The target is a DinI family protein: MRIEIMLVKNQKTSQSVVDAFREEVDKRVIALFPNAVVQVRQGSYNKIEMPGVEVDEDRRRLNDLLQNVWADDSWLH

The starting antibody Fv, with its heavy chain (HC) and light chain (LC) each numbered sequentially: VH: EVQLVQSGAEVKKPGSSVKVSCKASGYSFSGYTMHWVRQAPGQGLEWIGEIEPKIGETKYNQKFKDRATLTVDKSTSTAYMELSSLRSEDTAVYYCARMAFFITYGGMDVWGQGTLVTVSS VL: DIQMTQSPSSVSASVGDRVTITCKASQSVSSYLAWYQQKPGKSPKLLIYKANNRASGVPSRFSDSGSGTDFTLTISSLQPEDFATYFCQQYYSSPYTFGGGTKVEIK

Folding the sequences together gives this model.
Amino acid sequence: MRIEIMLVKNQKTSQSVVDAFREEVDKRVIALFPNAVVQVRQGSYNKIEMPGVEVDEDRRRLNDLLQNVWADDSWLH
Amino acid sequence: EVQLVQSGAEVKKPGSSVKVSCKASGYSFSGYTMHWVRQAPGQGLEWIGEIEPKIGETKYNQKFKDRATLTVDKSTSTAYMELSSLRSEDTAVYYCARMAFFITYGGMDVWGQGTLVTVSS
Amino acid sequence: DIQMTQSPSSVSASVGDRVTITCKASQSVSSYLAWYQQKPGKSPKLLIYKANNRASGVPSRFSDSGSGTDFTLTISSLQPEDFATYFCQQYYSSPYTFGGGTKVEIK
């Protein structure tokens, strides 16, 4: 199971924001899917791709989780 | 219940400014970008810009870049659009609308009720 | 800027008709296209996002086909509540842009 997250590369989305987000995502995703591999990179869009996640319910749970991580202000210092 | 509630209609003179508010409720404000779109009477829809409330990033339609300012107040879950140097062509209904931070779930799924701004001499 | 050309500008139809509306982008928008319905005096309502994903509560008679530059919204059996103006919108590249609209009217 692989989760690929892209965050827009710009002056306000620093590497420290990316690193903090990745750490929080890793923690929450591994709690639900212990074998998942999460990659976070910067690029042109804020988007999520989940190659190999075939079950629609798992895709939905992961999508909601990732939206919720971004919406949560607790991990960003 | 997810809602966006906008401030009331405004009548303005040319050369003045207007600031429209958009209060969000029923969802996590930081999880969604806030967009501003206007519609002149009998016309189509025109995107003004967006603000990402978690980190404060903005993007503007170049047409409005020198006159529009988008801000947020996270403590009240409120977005603001200020448009300066008003002219009669700015007479329109101004909407706020949210879009999920990740474009994978895109589309403006919740809109405010609209704020009529009338610019007349 | 990506221009969105929508056609027709209006269509007259009867309840039960199949209605198709086309939207053409001046360059590829991949699948990042949305459709909105707007009734007079009301805010737009999201129907379709990321090409052919229905928003919550949208009836199955609404569908989209296409990708890249050419998209079609289909209403398979028009209902009385479907008489409205429809807009496509790309959200692939800033500035986000809308089609000029298609008014669906009672014949």
């Amino acid at each position: 199971m692989r989760i690929e997250i892209m965050l827009v590369k710009n002056q306000k989305t620093s590497q420290s924001v990316v690193d903090a987000f990745r750490e929080e995502v890793d923690k929450r995703v591994i709690a639900l899917f212990p074998n998942a591999v999460v990659q976070v990179r910067q690029g042109s869009y804020n988007k999520i791709e989940m190659p190999g996640v075939e079950v629609d319910e798992d895709r939905r749970r992961l999508n909601d989780l990732l939206q919720n991580v971004w919406a949560d202000d607790s991990w960003l210092h | 219940e997810v809602q966006l509630v906008q401030s009331g209609a405004e009548v303005k003179k040319p050369g003045s400014s207007v600031k429209v508010s958009c209060k969000a409720s029923g969802y996590s404000f930081s999880g969604y970008t806030m967009h501003w779109v206007r519609q002149a009477p009998g016309q189509g829809l025109e995107w003004i810009g967006e603000i990402e409330p978690k980190i404060g990033e903005t993007k503007y339609n170049q047409k409005f870049k020198d006159r529009a300012t988008l801000t947020v107040d996270k403590s009240t879950s409120t977005a603001y659009m200020e448009l300066s140097s008003l002219r009669s062509e700015d007479t329109a209904v101004y909407y706020c609308a949210r879009m999920a931070f990740f474009i994978t779930y895109g589309g403006m799924d919740v809109w405010g009720q609209g704020t009529l701004v009338t610019v007349s001499s | 800027d990506i221009q969105m050309t929508q056609s027709p500008s209006s269509v007259s139809a009867s309840v039960g008709d199949r209605v198709t509306i086309t939207c053409k982008a001046s360059q590829s928008v991949s699948s990042y296209l949305a459709w909105y319905q707007q009734k007079p005096g009301k805010s737009p309502k999201l129907l379709i996002y990321k090409a052919n994903n229905r928003a919550s509560g949208v009836p199955s008679r609404f569908s989209d086909s296409g990708s890249g530059t050419d998209f079609t919204l289909t209403i398979s059996s028009l209902q009385p509540e479907d008489f409205a103006t429809y807009f496509c919108q790309q959200y692939y590249s800033s500035p986000y842009t809308f089609g000029g609209g298609t008014k669906v009217e009672i014949k």

All structures and outcomes below are computed by a structure prediction model, not measured, and real binding may differ.

The first candidate, HC I55L in CDR-H2, is predicted to improve binding and becomes the incumbent. Isoleucine rests against target Lys12 and Thr13, whereas leucine also reaches Val17 and Trp70 in the target's helices. Moving the branch one carbon outward probably fits this hydrophobic surface better.

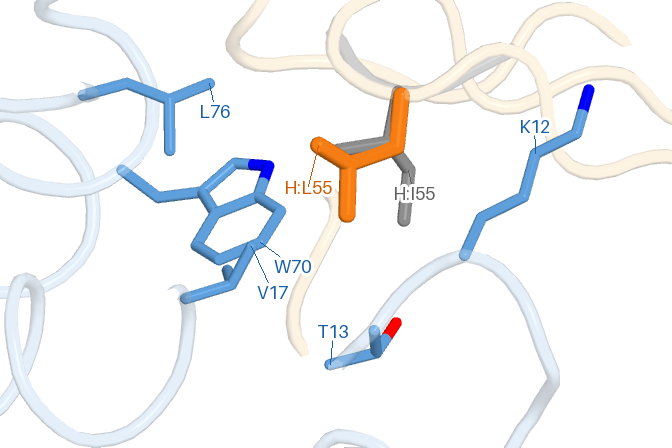
HC I55L, with the old side chain in gray, the new one in orange and target Lys12, Thr13, Val17, Trp70 and Leu76 in blue. Only one of the repeated predictions is pictured each time, with dashes for its possible hydrogen bonds; a bond that most other predictions lack is treated as absent in the text.

HC F102M in CDR-H3 is predicted to weaken binding. The phenyl ring contacts target Ile5, Leu7, Phe21, Asn46, Lys47 and Ile48. Methionine retains only Ile48, while adding a backbone hydrogen bond to target Gln67. A slender, flexible side chain seems to fill this largely hydrophobic pocket less well.

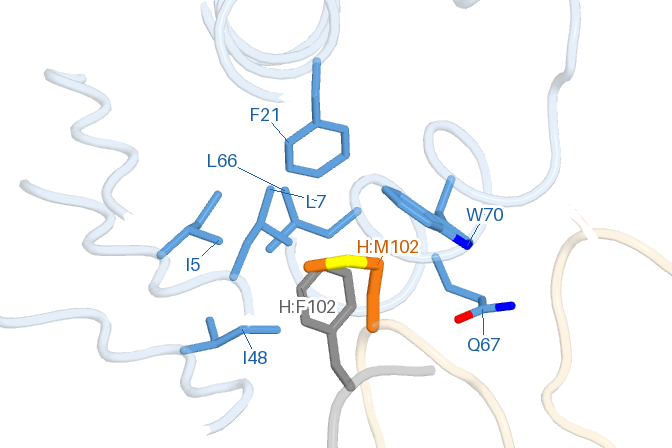
HC F102M among target Ile5, Leu7, Phe21, Ile48 and Gln67.

Together, HC Y32F, G56F and F101Y are predicted to impair binding. Position 32 still only grazes target Gln67, and position 56 keeps its backbone hydrogen bond to target Lys12. HC Tyr101 preserves the ring's packing and adds a hydrogen bond to target Asn46, but HC Glu52 loses its bond to target Trp70. That loss may contribute, though no single replacement can be blamed.

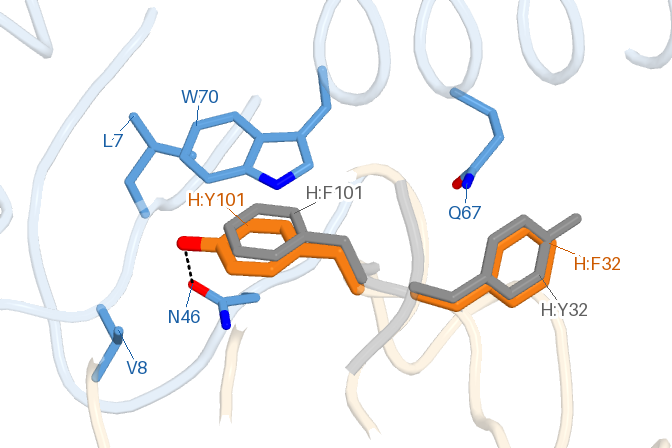
HC F101Y and Y32F with target Leu7, Asn46, Gln67 and Trp70.

With HC F102H, binding is predicted to diminish sharply. Histidine hydrogen-bonds to target Asn63 and Gln67 but gives up Ile5, Leu7 and Phe21, and the CDR-H1 bonds to target Ala71 and Asp73 disappear. Polar contacts apparently do not repay the lost hydrophobic burial.

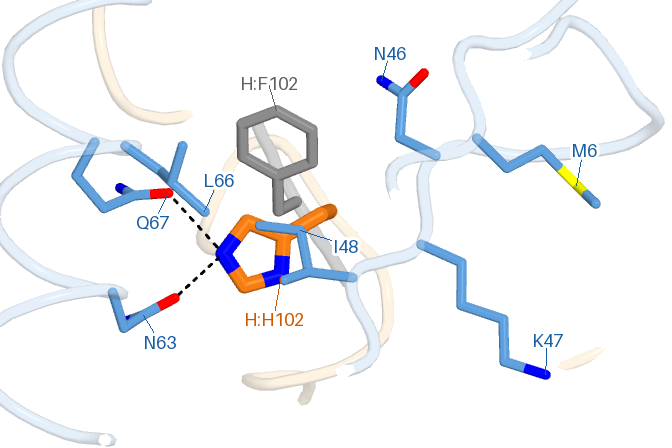
HC F102H beside target Asn46, Ile48, Asn63 and Gln67.

The candidate combining HC A100S, HC F102E and LC Y92V is predicted to weaken binding greatly. It yields no reliable bound structure, so its contacts cannot be read. Plausible costs are a carboxylate in the pocket that held HC Phe102 and removal of the LC ring that lay against target Tyr45.

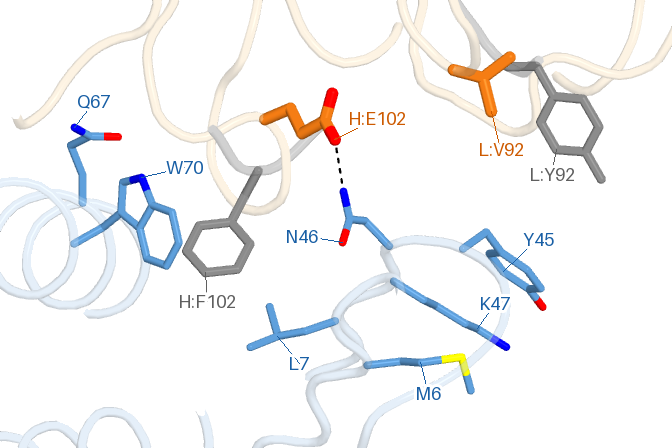
HC F102E and LC Y92V with target Leu7, Tyr45, Asn46 and Lys47.

HC K54Y, E57S and A100N are jointly predicted to impair binding severely. HC Lys54 forms a salt bridge with target Asp73 and hydrogen-bonds to the backbone of Trp70 and Asp72. Tyrosine packs in the same area and bonds to the Asp73 backbone, but carries no charge. New hydrogen bonds from HC Ser57 to target Asn10 and from HC Asn100 to target Gln67 do not rescue the combination.

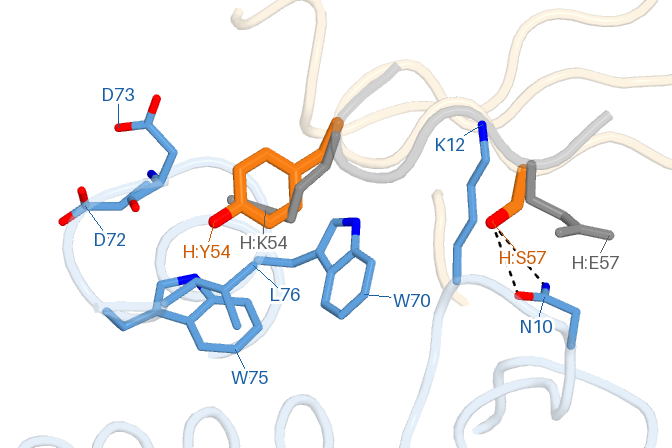
HC K54Y and E57S near target Asn10, Trp70, Asp72 and Asp73.

On its own, HC K54L is predicted to diminish binding markedly. Leucine touches target Trp70, Asp73 and Leu76, but can form neither the salt bridge nor the hydrogen bonds of lysine. HC Ser30 also loses its bond to target Asp73. This site appears to need the ammonium group as well as packing.

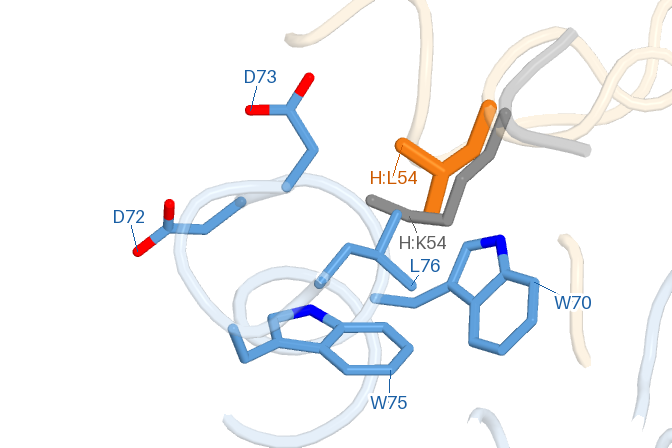
HC K54L against target Trp70, Asp72, Asp73 and Leu76.

HC E57D is predicted to leave binding essentially unchanged, and the incumbent stays. Glutamate leans on target Asn10, while the shorter aspartate hydrogen-bonds to it, a seemingly even exchange that preserves the charge.

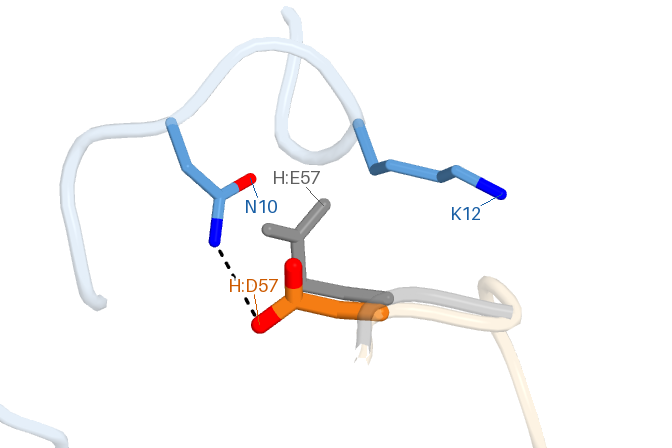
HC E57D beside target Asn10 and Lys12.

Combining HC L55I, F101Y and F102Y is predicted to weaken binding drastically. The modelled complex is too uncertain to assign contacts. The candidate undoes the earlier gain at position 55 and adds hydroxyls to rings in largely nonpolar surroundings, but these possible costs cannot be separated.

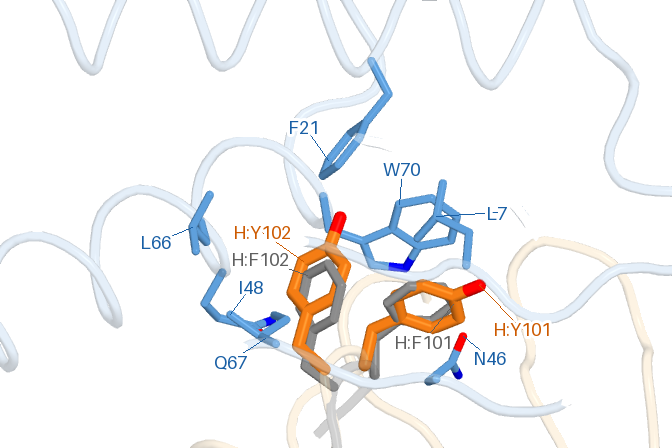
HC F102Y and F101Y with target Leu7, Phe21, Ile48 and Trp70.

The CDR-H3 replacement HC T104L is predicted to impair binding. Threonine hydrogen-bonds to the backbone of Ile48 in a target strand, whereas leucine simply touches target Asn63. A polar group able to engage that backbone is probably worth more than added bulk.

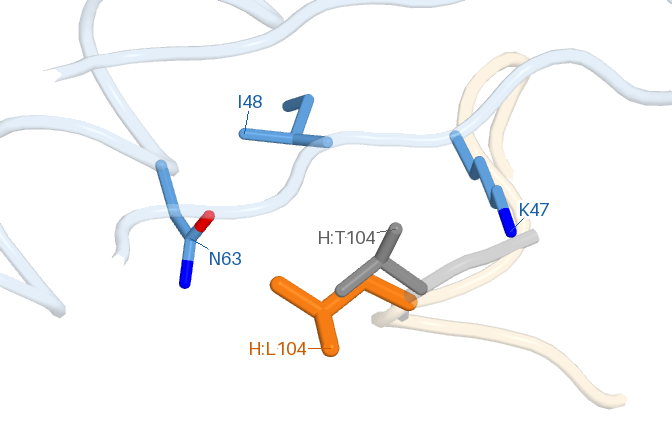
HC T104L near target Lys47, Ile48 and Asn63.

HC L55Y is predicted to diminish binding substantially. Tyrosine keeps target Lys12 and Trp70 but loses Thr13 and Val17. Although CDR-H3 gains contacts, CDR-H1 loses its hydrogen bonds to target Gln67, Ala71 and Asp73, suggesting that the larger ring shifts how the antibody sits.

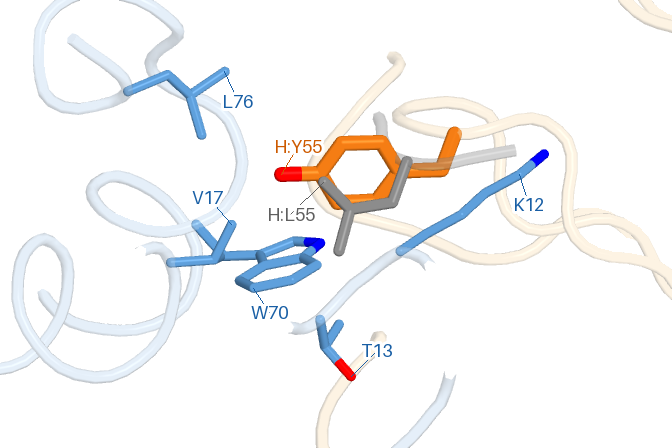
HC L55Y among target Lys12, Thr13, Val17 and Trp70.

For HC L55K, binding is predicted to weaken greatly. Of leucine's partners, only target Lys12 remains, and the CDR-H1 bonds to target Ala71 and Asp73 are lost. A positive charge is likely ill suited to a hydrophobic patch bordered by another lysine.

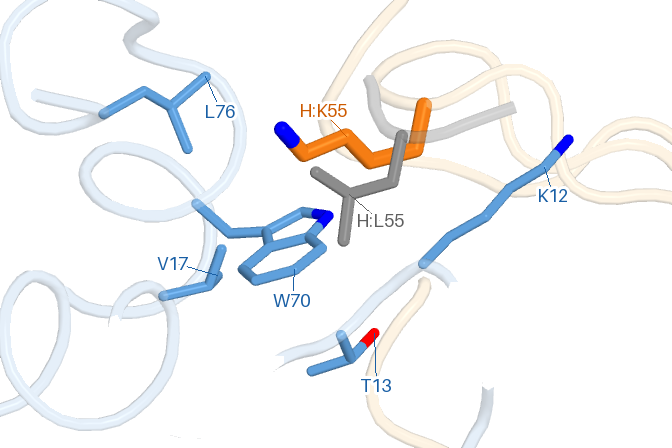
HC L55K with target Lys12, Thr13, Val17 and Trp70.

HC S28V, E57D and T104V together are predicted to impair binding. The valines touch target Ala71 and Asn63, respectively, but forfeit hydrogen bonds to the target backbone at Ala71 and Ile48. HC Asp57 bonds to target Asn10, Lys12 and Thr13. Since E57D alone is neutral, the valines are the likelier cause.

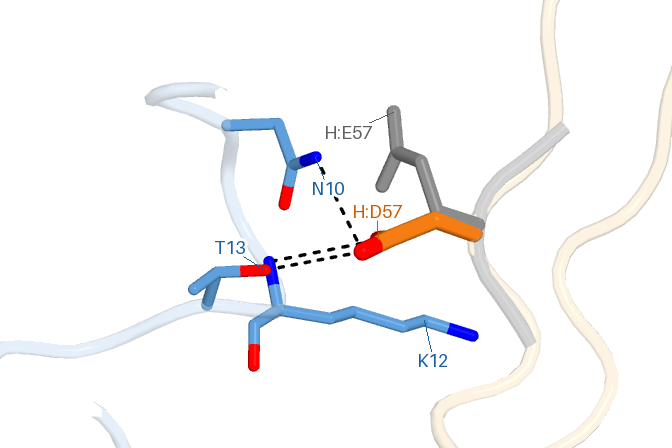
HC E57D next to target Asn10, Lys12 and Thr13.

HC F101S in CDR-H3 is predicted to diminish binding severely. Phenylalanine lies against target Leu7, Asn46 and Trp70, but with serine the antibody cannot be placed reliably on the target. The small polar side chain presumably cannot cover the surface that the ring spans.

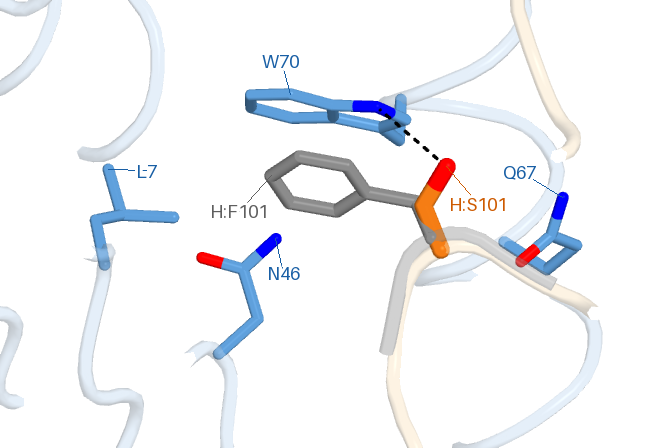
HC F101S with target Leu7, Asn46, Gln67 and Trp70.

HC S28R, A100K and T104D together are predicted to boost binding, and all three join I55L in the incumbent. HC Arg28 trades a hydrogen bond for packing against target Ala71, and HC Lys100 lies against target Gln67, which alanine scarcely reaches. HC Asp104 keeps the bond to the target Ile48 backbone and meets target Lys47, whose opposite charge may favor it. HC Phe102 also gains target Leu66. The share of each replacement is unknown.

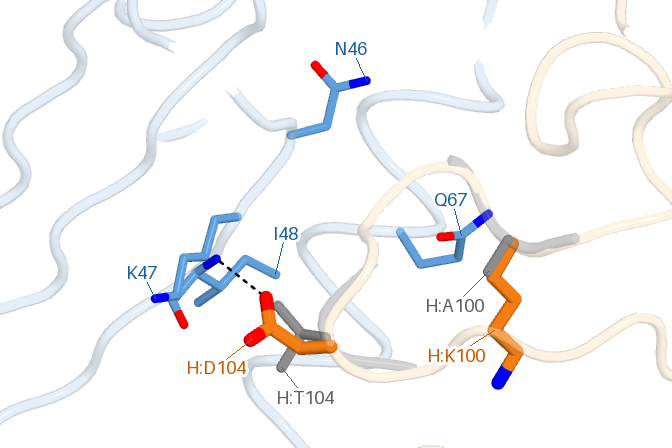
HC T104D and A100K near target Asn46, Lys47, Ile48 and Gln67.

HC Y105L in CDR-H3 is predicted to strengthen binding and enters the incumbent. Leucine gives up tyrosine's hydrogen bond to target Asn63 but still touches that residue and also reaches target Ile48. Nearby, HC Phe101 gains a backbone hydrogen bond to target Gln67, and HC Phe102 gains contact with target Phe21. The smaller side chain may let the loop settle more closely into the pocket.

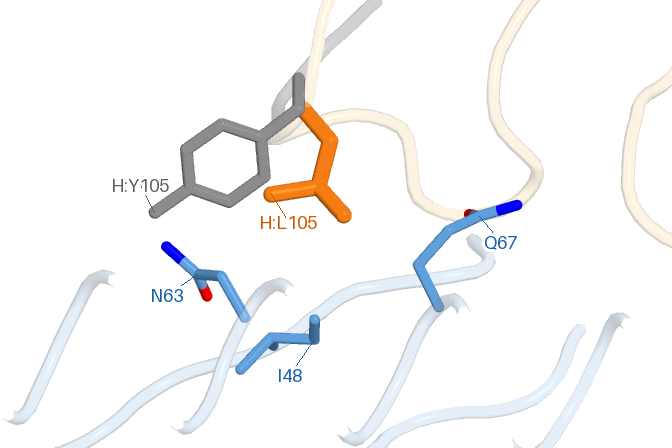
HC Y105L beside target Ile48, Asn63 and Gln67.

The candidate carrying HC E57L, F101S and I103Q is predicted to weaken binding greatly. HC Leu57 keeps glutamate's contacts with target Asn10 and Lys12. HC Gln103 retains target Tyr45 and the backbone pairing with Asn46, but loses Lys47. HC Ser101 hydrogen-bonds to target Asn46 and Trp70 yet no longer reaches Leu7, and HC Leu55 loses most of its packing. Given the earlier result for F101S alone, removal of the ring is probably a major cause.

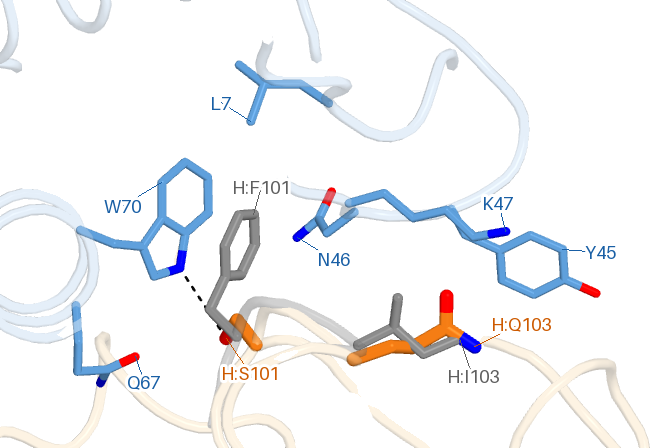
HC F101S and I103Q with target Leu7, Tyr45, Asn46, Lys47 and Trp70.

The best design overall carries HC S28R, I55L, A100K, T104D and Y105L. Its interface is modelled with confidence, and it is predicted to bind far better than the starting antibody. Its sequence is: VH: EVQLVQSGAEVKKPGSSVKVSCKASGYRFSGYTMHWVRQAPGQGLEWIGEIEPKLGETKYNQKFKDRATLTVDKSTSTAYMELSSLRSEDTAVYYCARMKFFIDLGGMDVWGQGTLVTVSS VL: DIQMTQSPSSVSASVGDRVTITCKASQSVSSYLAWYQQKPGKSPKLLIYKANNRASGVPSRFSDSGSGTDFTLTISSLQPEDFATYFCQQYYSSPYTFGGGTKVEIK

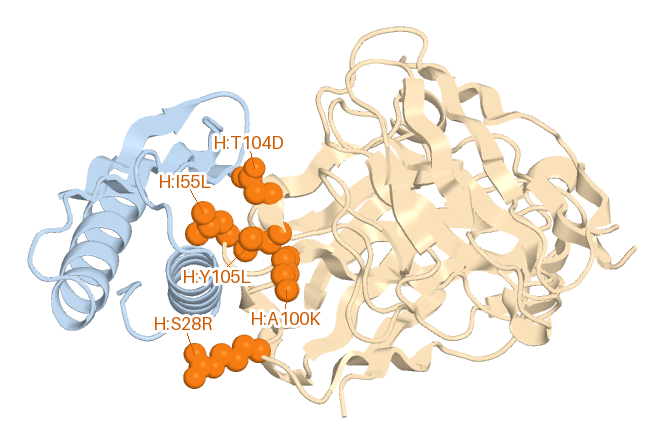
The final complex, with the target in pale blue, the antibody in pale orange and the side chains that differ from the start as orange spheres.

Against this target, the predictions favor an aromatic, nonpolar center in CDR-H3. HC Phe102 fills the pocket lined by target Ile5, Phe21, Ile48 and Leu66, while HC Phe101 covers target Leu7 and Trp70. Beside them, HC Ile103 pairs with the backbone of target Asn46 and shares target Tyr45 with LC Tyr92. HC position 104 suits a small polar side chain that can bond to the target Ile48 backbone, and HC position 105 suits leucine better than tyrosine. In CDR-H2, the predictions favor lysine at position 54, to engage target Asp73 and the neighboring backbone, and leucine at position 55, to reach target Val17 and Trp70. Long basic side chains at HC positions 28 and 100 are accommodated, though their separate value is untested. The predictions argue against smaller or more polar replacements for either phenylalanine, loss of the charge at HC position 54, a bulky ring or positive charge at HC position 55, and a purely hydrophobic side chain at HC position 104.